# Reshaping a minibinder against propanediol dehydratase

The starting design is a helical minibinder of 70 residues that lays its third and fourth helices across loops and a strand of its target, propanediol dehydratase from Lactobacillaceae. None of these binders has been made or assayed, so every structure and every effect on binding is a prediction.

Target sequence, possibly a single domain of the protein: MEINKPAIFIAKASDSEKFQTALYGIEEEGIPFREINDSDINNLSSMTTVEKAYQAALSSKLGVGLAYDDQYAYLHQKNLPAAEPLFKVSISKQESINHLGTNAARLVKGIPFKDIEEKGE

Starting binder sequence: SLEKDLKELLSYFSKKEKKEFMKLFKKYQKKIPDEEDLRSLVQLFIRHAKEGASPKTIIKLMRAKVKDAQ

Folding the sequences together gives this model.
Amino acid sequence: MEINKPAIFIAKASDSEKFQTALYGIEEEGIPFREINDSDINNLSSMTTVEKAYQAALSSKLGVGLAYDDQYAYLHQKNLPAAEPLFKVSISKQESINHLGTNAARLVKGIPFKDIEEKGE
Amino acid sequence: SLEKDLKELLSYFSKKEKKEFMKLFKKYQKKIPDEEDLRSLVQLFIRHAKEGASPKTIIKLMRAKVKDAQ
Repeated sequence: MEINKPAIFIAKASDSEKFQTALYGIEEEGIPFREINDSDINNLSSMTTVEKAYQAALSSKLGVGLAYDDQYAYLHQKNLPAAEPLFKVSISKQESINHLGTNAARLVKGIPFKDIEEKGE
Repeated sequence: SLEKDLKELLSYFSKKEKKEFMKLFKKYQKKIPDEEDLRSLVQLFIRHAKEGASPKTIIKLMRAKVKDAQ
């Protein structure tokens, strides 16, 4: 069974539980998501967090990828430049992390985003 | 009309942002010339702007649309 089902792909670089609220945001919007790893994308674990998000987006049939580490979470889309994710959010800003998940789903749906407090867009 | 919708969207943007968006929009229009499709896209961006999305975010979305059309 391949990485062929439509889903938002999520790559973690950390065991941080602070990202969990993003998953609730995706789930509330009703879009499937799937955690990915090196078995899905070769050498994913060796990439930077931004690159993980980009590769997740490229591999997703929905064209949307998320990745996070101990400091930041990123929302990416397959048609953006690799170094320019759509959103970058501090992992400590929990309301914005929830909205990041919501917005990943809304990007798939093509509907307006919830507010995000960003770092350095 | 498309022209009126564009004027509304661009009212959220600075002069520099208007130029950047229109450059991308015209590139998209060359590939997708159907006015109804163009109006739907602009109206979606207006909804994004009304809901608080920054012009920078909207320009990123427009760039993604251009690439998708190629």

On binder helix 3, H48 rests against target P112 and F113, and E51 against P112. On helix 4, T57 meets target F87 and F113, while L61 meets L86 and F113. Binder K60 lies along target L86 and hydrogen-bonds to the backbone of P85, and binder K67 leans on target N79. All mutations are in the binder, and the starting design is the initial running best.

## A to K at position 64

A64, on helix 4, only grazes target Q77, N79 and L80. What does a long, charged lysine do here?

It is predicted to destabilize the complex severely, leaving no reliable binding arrangement. The site may be too enclosed for a charge that needs water around it.

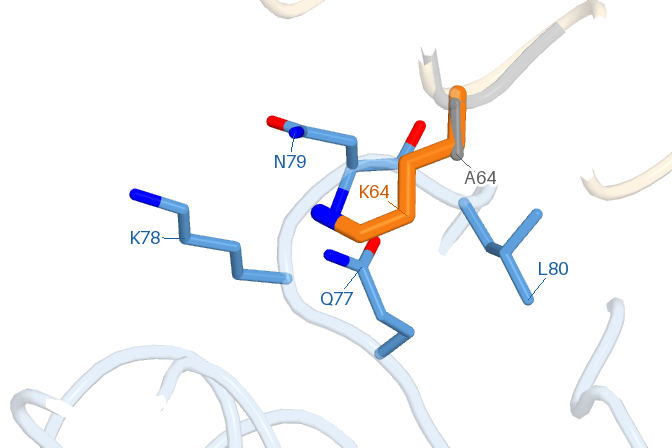
A to K at position 64, laid onto the earlier design's pose, with the old side chain gray, the new one orange and target Q77, K78, N79 and L80 blue. Dashes in these pictures mark polar contacts in a single prediction; the description keeps to bonds found in a majority of the models.

## T to I at position 57

T57, on helix 4, touches target F87 and F113. Does it matter if isoleucine, similarly branched but wholly nonpolar, takes its place?

The mutation is predicted to be harmless, with no clear gain, and T57 stays. I57 also reaches target L86, and binder K60 picks up target L80, so added contact need not mean a better design.

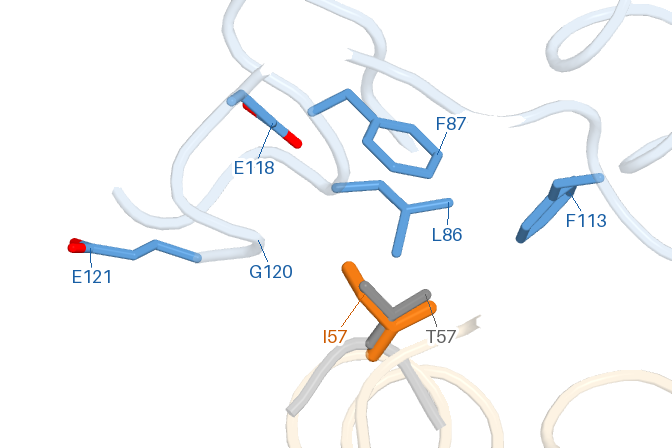
T to I at position 57, with target L86, F87, F113 and E118.

## E to W at position 51, T to Y at position 57, A to S at position 64

E51 meets target P112, T57 meets F87 and F113, and A64 skims Q77, N79 and L80. How do two aromatic side chains and a serine fare?

The calculation strongly disfavors them and cannot place the binder with confidence. The rings may crowd the interface, but no single mutation can be blamed.

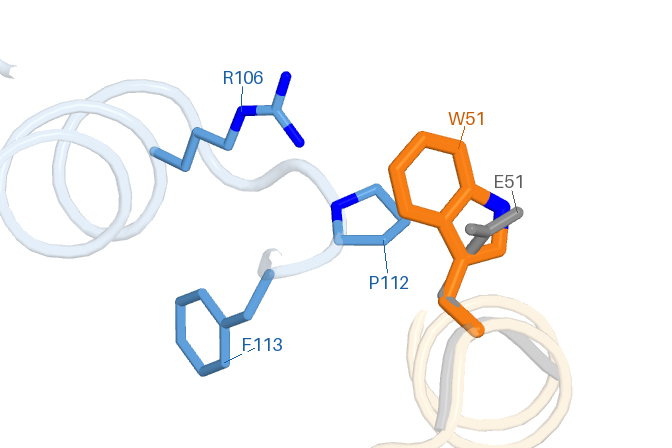
E to W at position 51, overlaid on the earlier pose beside target R106, P112 and F113.

## K to Y at position 56

K56, on helix 4, has no lasting contact with the target. What follows when it becomes tyrosine?

Binding is predicted to weaken greatly, and no dependable pose emerges. The contacts do not explain this result.

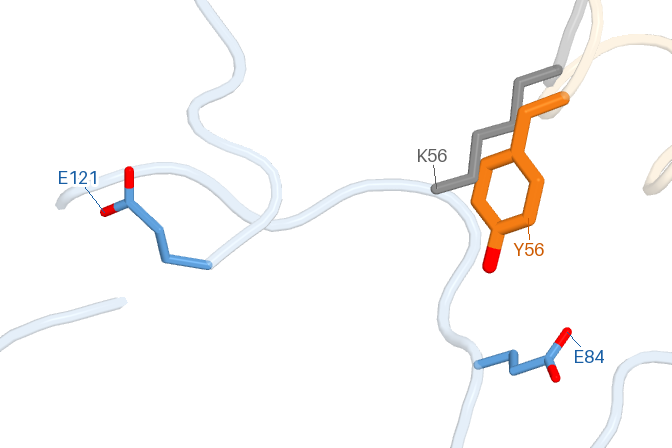
K to Y at position 56, with target E84 and E121.

## L to I at position 44, H to F at position 48, A to F at position 64

On helix 3, L44 brushes target G110 and I111, and H48 rests on P112 and F113. A64 lies lightly against target Q77, N79 and L80. What comes of this more hydrophobic face?

The variant is predicted to be very harmful, and its placement becomes uncertain. F48 gives up hydrogen bonding and F64 may be too bulky, though these effects cannot be separated.

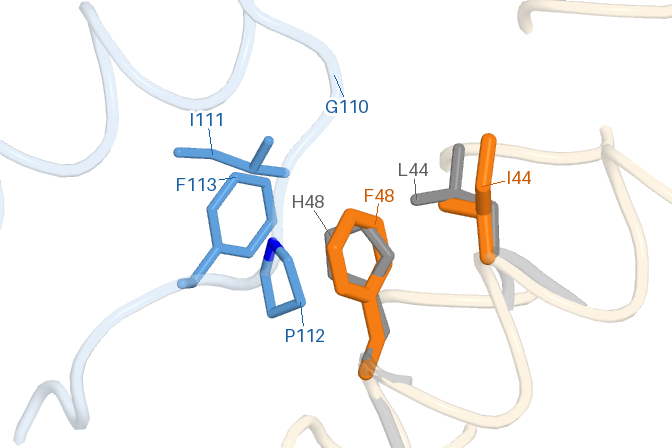
H to F at position 48 and L to I at position 44, overlaid on the earlier pose beside target G110 through F113.

## A to G at position 64

A64 offers target Q77, N79 and L80 just a glancing methyl group. What happens without it?

Glycine is predicted to destabilize the complex sharply, with no trustworthy arrangement remaining. It probably loosens helix 4 while removing what little packing this position supplies.

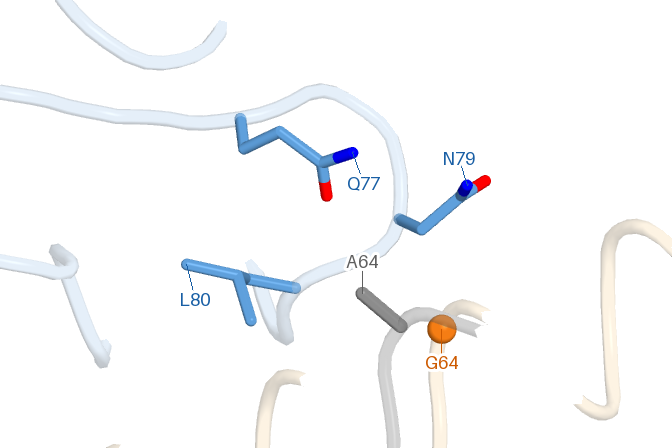
A to G at position 64, with target Q77, N79 and L80.

## R to Y at position 47

R47, on helix 3, makes faint contact with target P112. How does tyrosine compare?

It is heavily disfavored by the calculation, which settles on no clear pose. Aromatic rings often stack well with proline, but a rigid ring may not fit here.

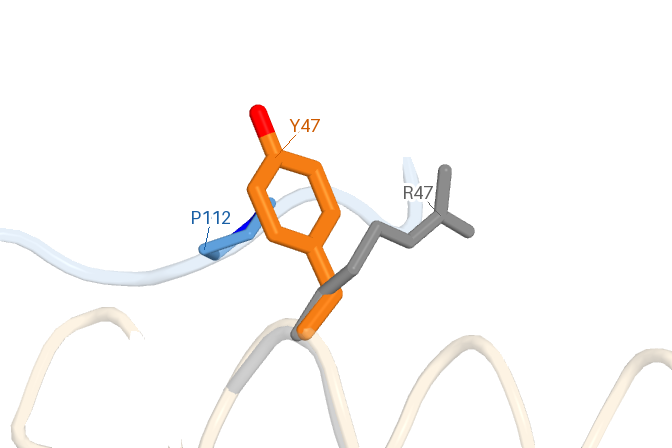
R to Y at position 47, with target P112.

## E to R at position 51, T to S at position 57, R to M at position 63

E51 touches target P112, T57 touches F87 and F113, and R63, on helix 4, grazes P81 and E84. What is the effect of reversing one charge, trimming a methyl group and removing another charge?

Together they are predicted to weaken binding drastically. With no credible pose to inspect, the cause stays open.

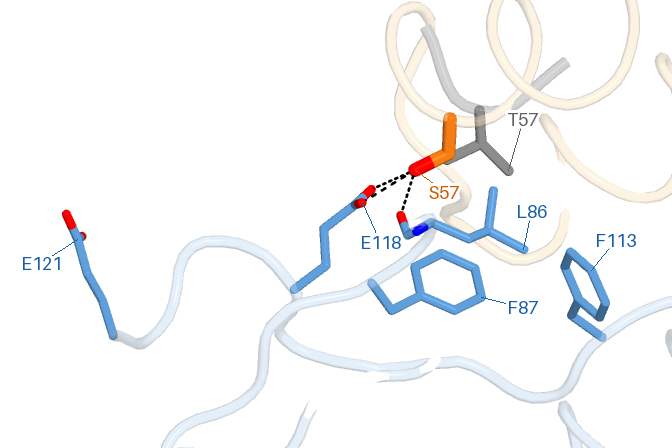
T to S at position 57, with target L86, F87, F113 and E118.

## K to R at position 18, R to K at position 47, K to F at position 65

Neither K18, on helix 2, nor K65, on helix 4, steadily engages the target, and R47 just reaches target P112. Where do two swaps that keep the charge and a new phenylalanine lead?

The combination is predicted to be highly harmful, and the binder has no well-defined seat. The old contacts are too sparse to say why.

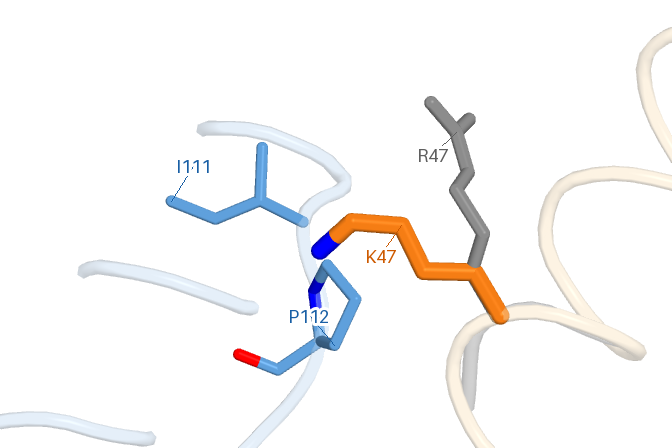
R to K at position 47, overlaid on the earlier pose beside target I111 and P112.

## L to Y at position 44, H to N at position 48, R to K at position 63

L44 skims target G110 and I111, H48 sits against P112 and F113, and R63 brushes P81 and E84. How does the target receive a ring, an amide and a lysine?

This variant is predicted to strengthen binding and becomes the running best. Y44 settles against target G110 and I111, N48 keeps P112 and hydrogen-bonds to the backbone of F113, and K63 forms a salt bridge with E84. A broad ring and a short amide plausibly suit a loop with exposed backbone, but the credit belongs to the three mutations jointly.

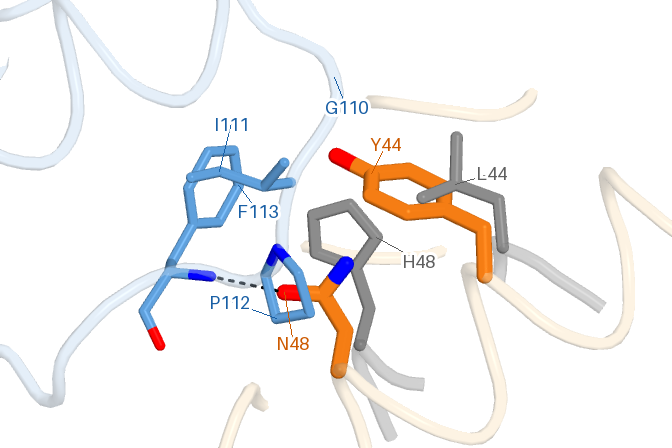
L to Y at position 44 and H to N at position 48, with target G110 through F113.

## L to W at position 61

L61, on helix 4, nestles against target L86 and F113. What does the much larger tryptophan do on this nonpolar patch?

It is predicted to destabilize the complex greatly, and no convincing pose survives. Leucine probably fills the available space already.

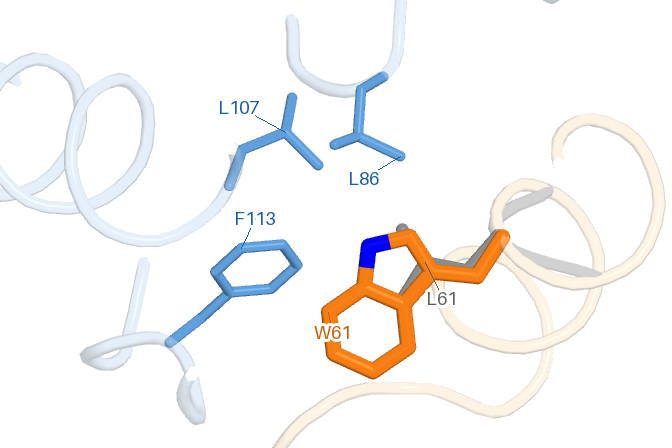
L to W at position 61, overlaid on the earlier pose beside target L86, L107 and F113.

## R to I at position 47

R47 still only grazes target P112. How does a shorter, uncharged isoleucine perform?

It is predicted to leave binding about unchanged and is not kept. I47 sits more firmly on target P112 while binder T57 loses target F113, changes that may offset each other.

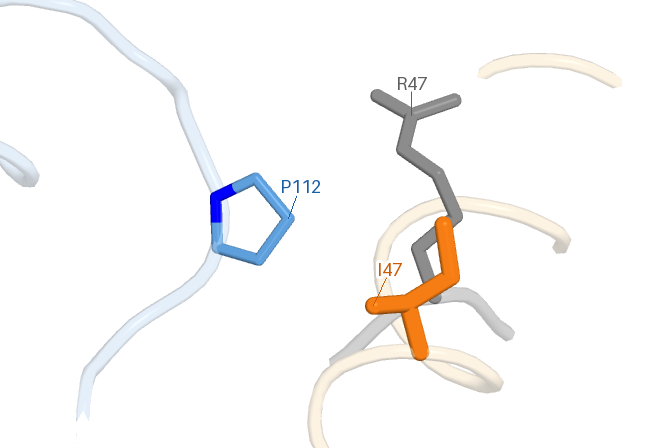
R to I at position 47, with target P112.

## G to R at position 52, A to Y at position 53, D to Y at position 68

In the loop between helices 3 and 4, G52 brushes target D115 and A53 has no steady partner. D68, on helix 4, hydrogen-bonds to target N79. What if all three grow?

The calculation strongly disfavors the variant and leaves its position unresolved. The turn may need glycine's flexibility, or the bond to target N79 may be missed.

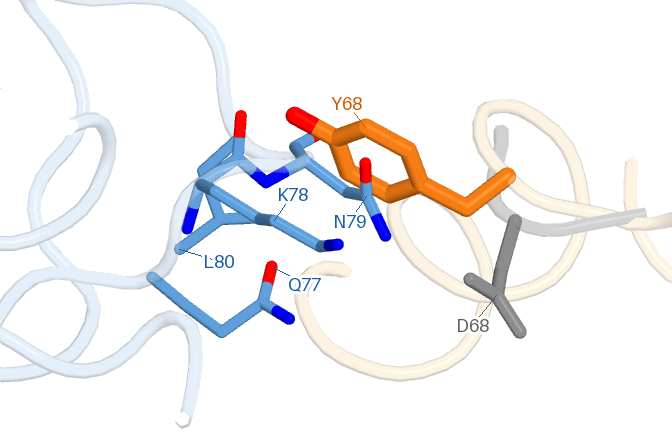
D to Y at position 68, overlaid on the earlier pose beside target Q77 through L80.

## A to I at position 64

A64 remains in light contact with target Q77, N79 and L80. What difference does a branched hydrocarbon make?

Isoleucine is predicted to stabilize the complex and joins the running best. It presses against all three residues, and binder K60 gains contact with target L80. It seems to fill a hollow that glycine leaves empty, without lysine's charge or phenylalanine's bulk.

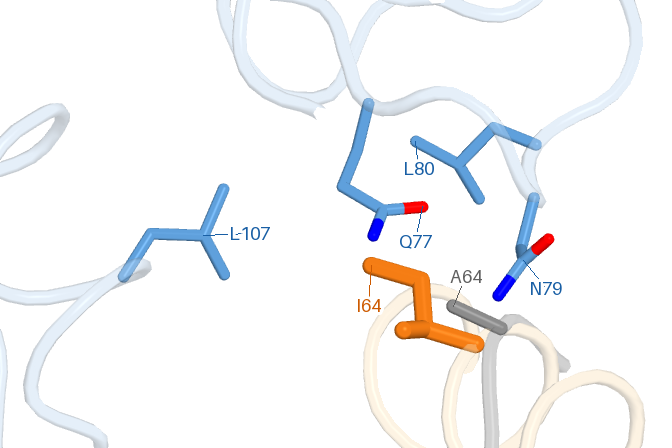
A to I at position 64, with target Q77, N79, L80 and L107.

## R to A at position 47

In the running best, R47 now lies against target P112. What results from cutting it back to a methyl group?

The mutation is predicted to be helpful and is carried forward. A47 retains target P112. Binder N48 and E51 both gain packing against target F113, and E51 hydrogen-bonds to the backbone of target D115, although binder T57 loses F113. A small side chain may let helix 3 seat more closely than arginine, isoleucine or tyrosine allows.

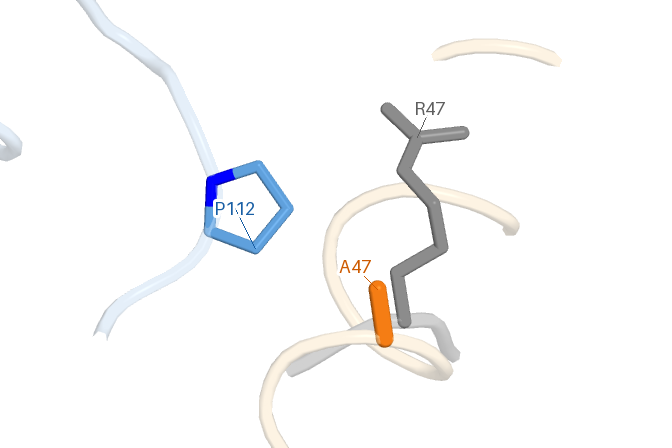
R to A at position 47, with target P112.

## A to G at position 47

A47 rests its methyl group on target P112. What does going smaller still bring?

Glycine is predicted to weaken binding, so A47 stays. G47 scarcely reaches target P112, and binder N48 and E51 lose their newly gained contacts, though T57 regains target F113. The methyl group likely supports both the packing and the helix.

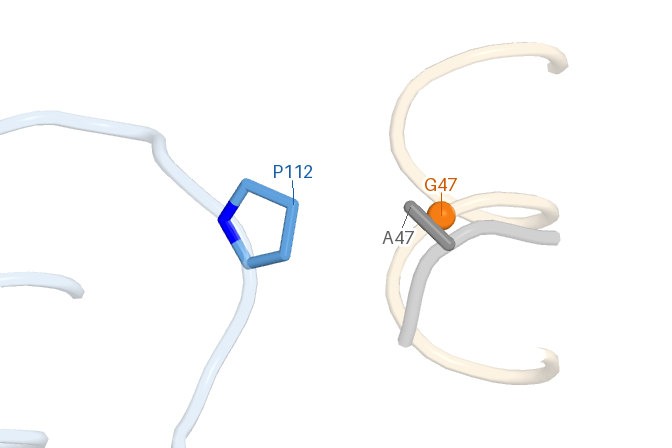
A to G at position 47, with target P112.

## Y to L at position 44, I to A at position 64, D to E at position 68

Y44 now covers target G110, I111 and P112, I64 meets Q77, N79 and L80, and D68 hydrogen-bonds to N79. What happens when two starting residues return alongside a longer acid?

The variant is predicted to be harmless but no better, and the running best stands. L44 holds the same target residues, A64 keeps N79 and L80, and E68 only grazes N79. Binder N48 and E51 lose their packing with target F113, and E51 its bond to target D115. These losses do not explain the even outcome, which suggests that the value of Y44 and I64 depends on their surroundings.

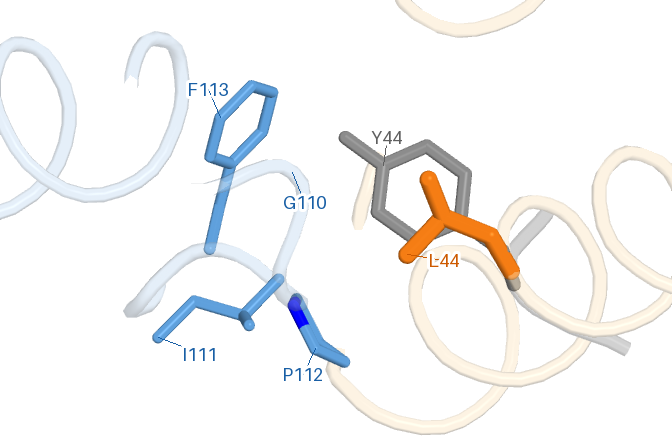
Y to L at position 44, with target G110 through F113.

## E to S at position 51, I to N at position 64, D to P at position 68

E51 touches target F113 and hydrogen-bonds to the backbone of D115, while its own backbone bonds to that of target I116. I64 contacts target Q77, N79 and L80, and D68 bonds to N79. How do serine, asparagine and proline fare?

They are predicted to destabilize the complex severely, giving no reliable pose, and are not kept. Serine's short reach, asparagine's polarity and proline's disruption of a helix could each contribute.

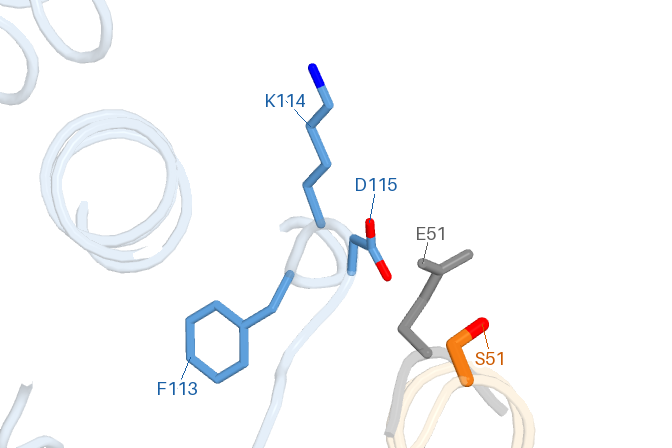
E to S at position 51, overlaid on the earlier pose beside target F113, K114 and D115.

## The resulting design and what the target wants

The overall best carries L to Y at position 44, R to A at position 47, H to N at position 48, R to K at position 63 and A to I at position 64. The calculation favors it by a wide margin over the start and models its interface with confidence.

Final binder sequence: SLEKDLKELLSYFSKKEKKEFMKLFKKYQKKIPDEEDLRSLVQYFIANAKEGASPKTIIKLMKIKVKDAQ

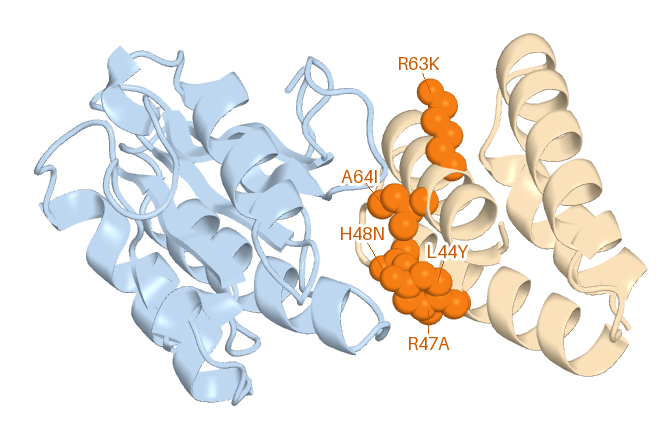
The whole final complex, with the target pale blue, the binder pale orange and the side chains that differ from the start as orange spheres.

On binder helix 3, the predictions favor a close fit to the target loop from G110 to I116. That means alanine at 47 against P112, and polar side chains, N48 and E51, that lie against F113 while bonding to the loop's backbone. Position 44 covers target G110 through P112 with tyrosine, though leucine serves in one combination. Just beyond this helix, binder S54 and T57 hydrogen-bond to target E118.

On helix 4, they favor moderately sized packing residues: threonine or isoleucine at 57 against target F87, leucine at 61 against L86 and F113, and isoleucine at 64 against Q77, N79 and L80. Charged side chains complete the modelled interface, with binder K60 bonding to the backbone of target P85, K63 pairing with target E84, and K67 and D68 meeting target N79.

The predictions argue against glycine at binder positions 47 and 64, lysine at 64, tryptophan at 61, and tyrosine at 47 or 56. Bulk in the loop at 52 and 53 and proline at 68 are also suspect, though they appear only alongside other mutations.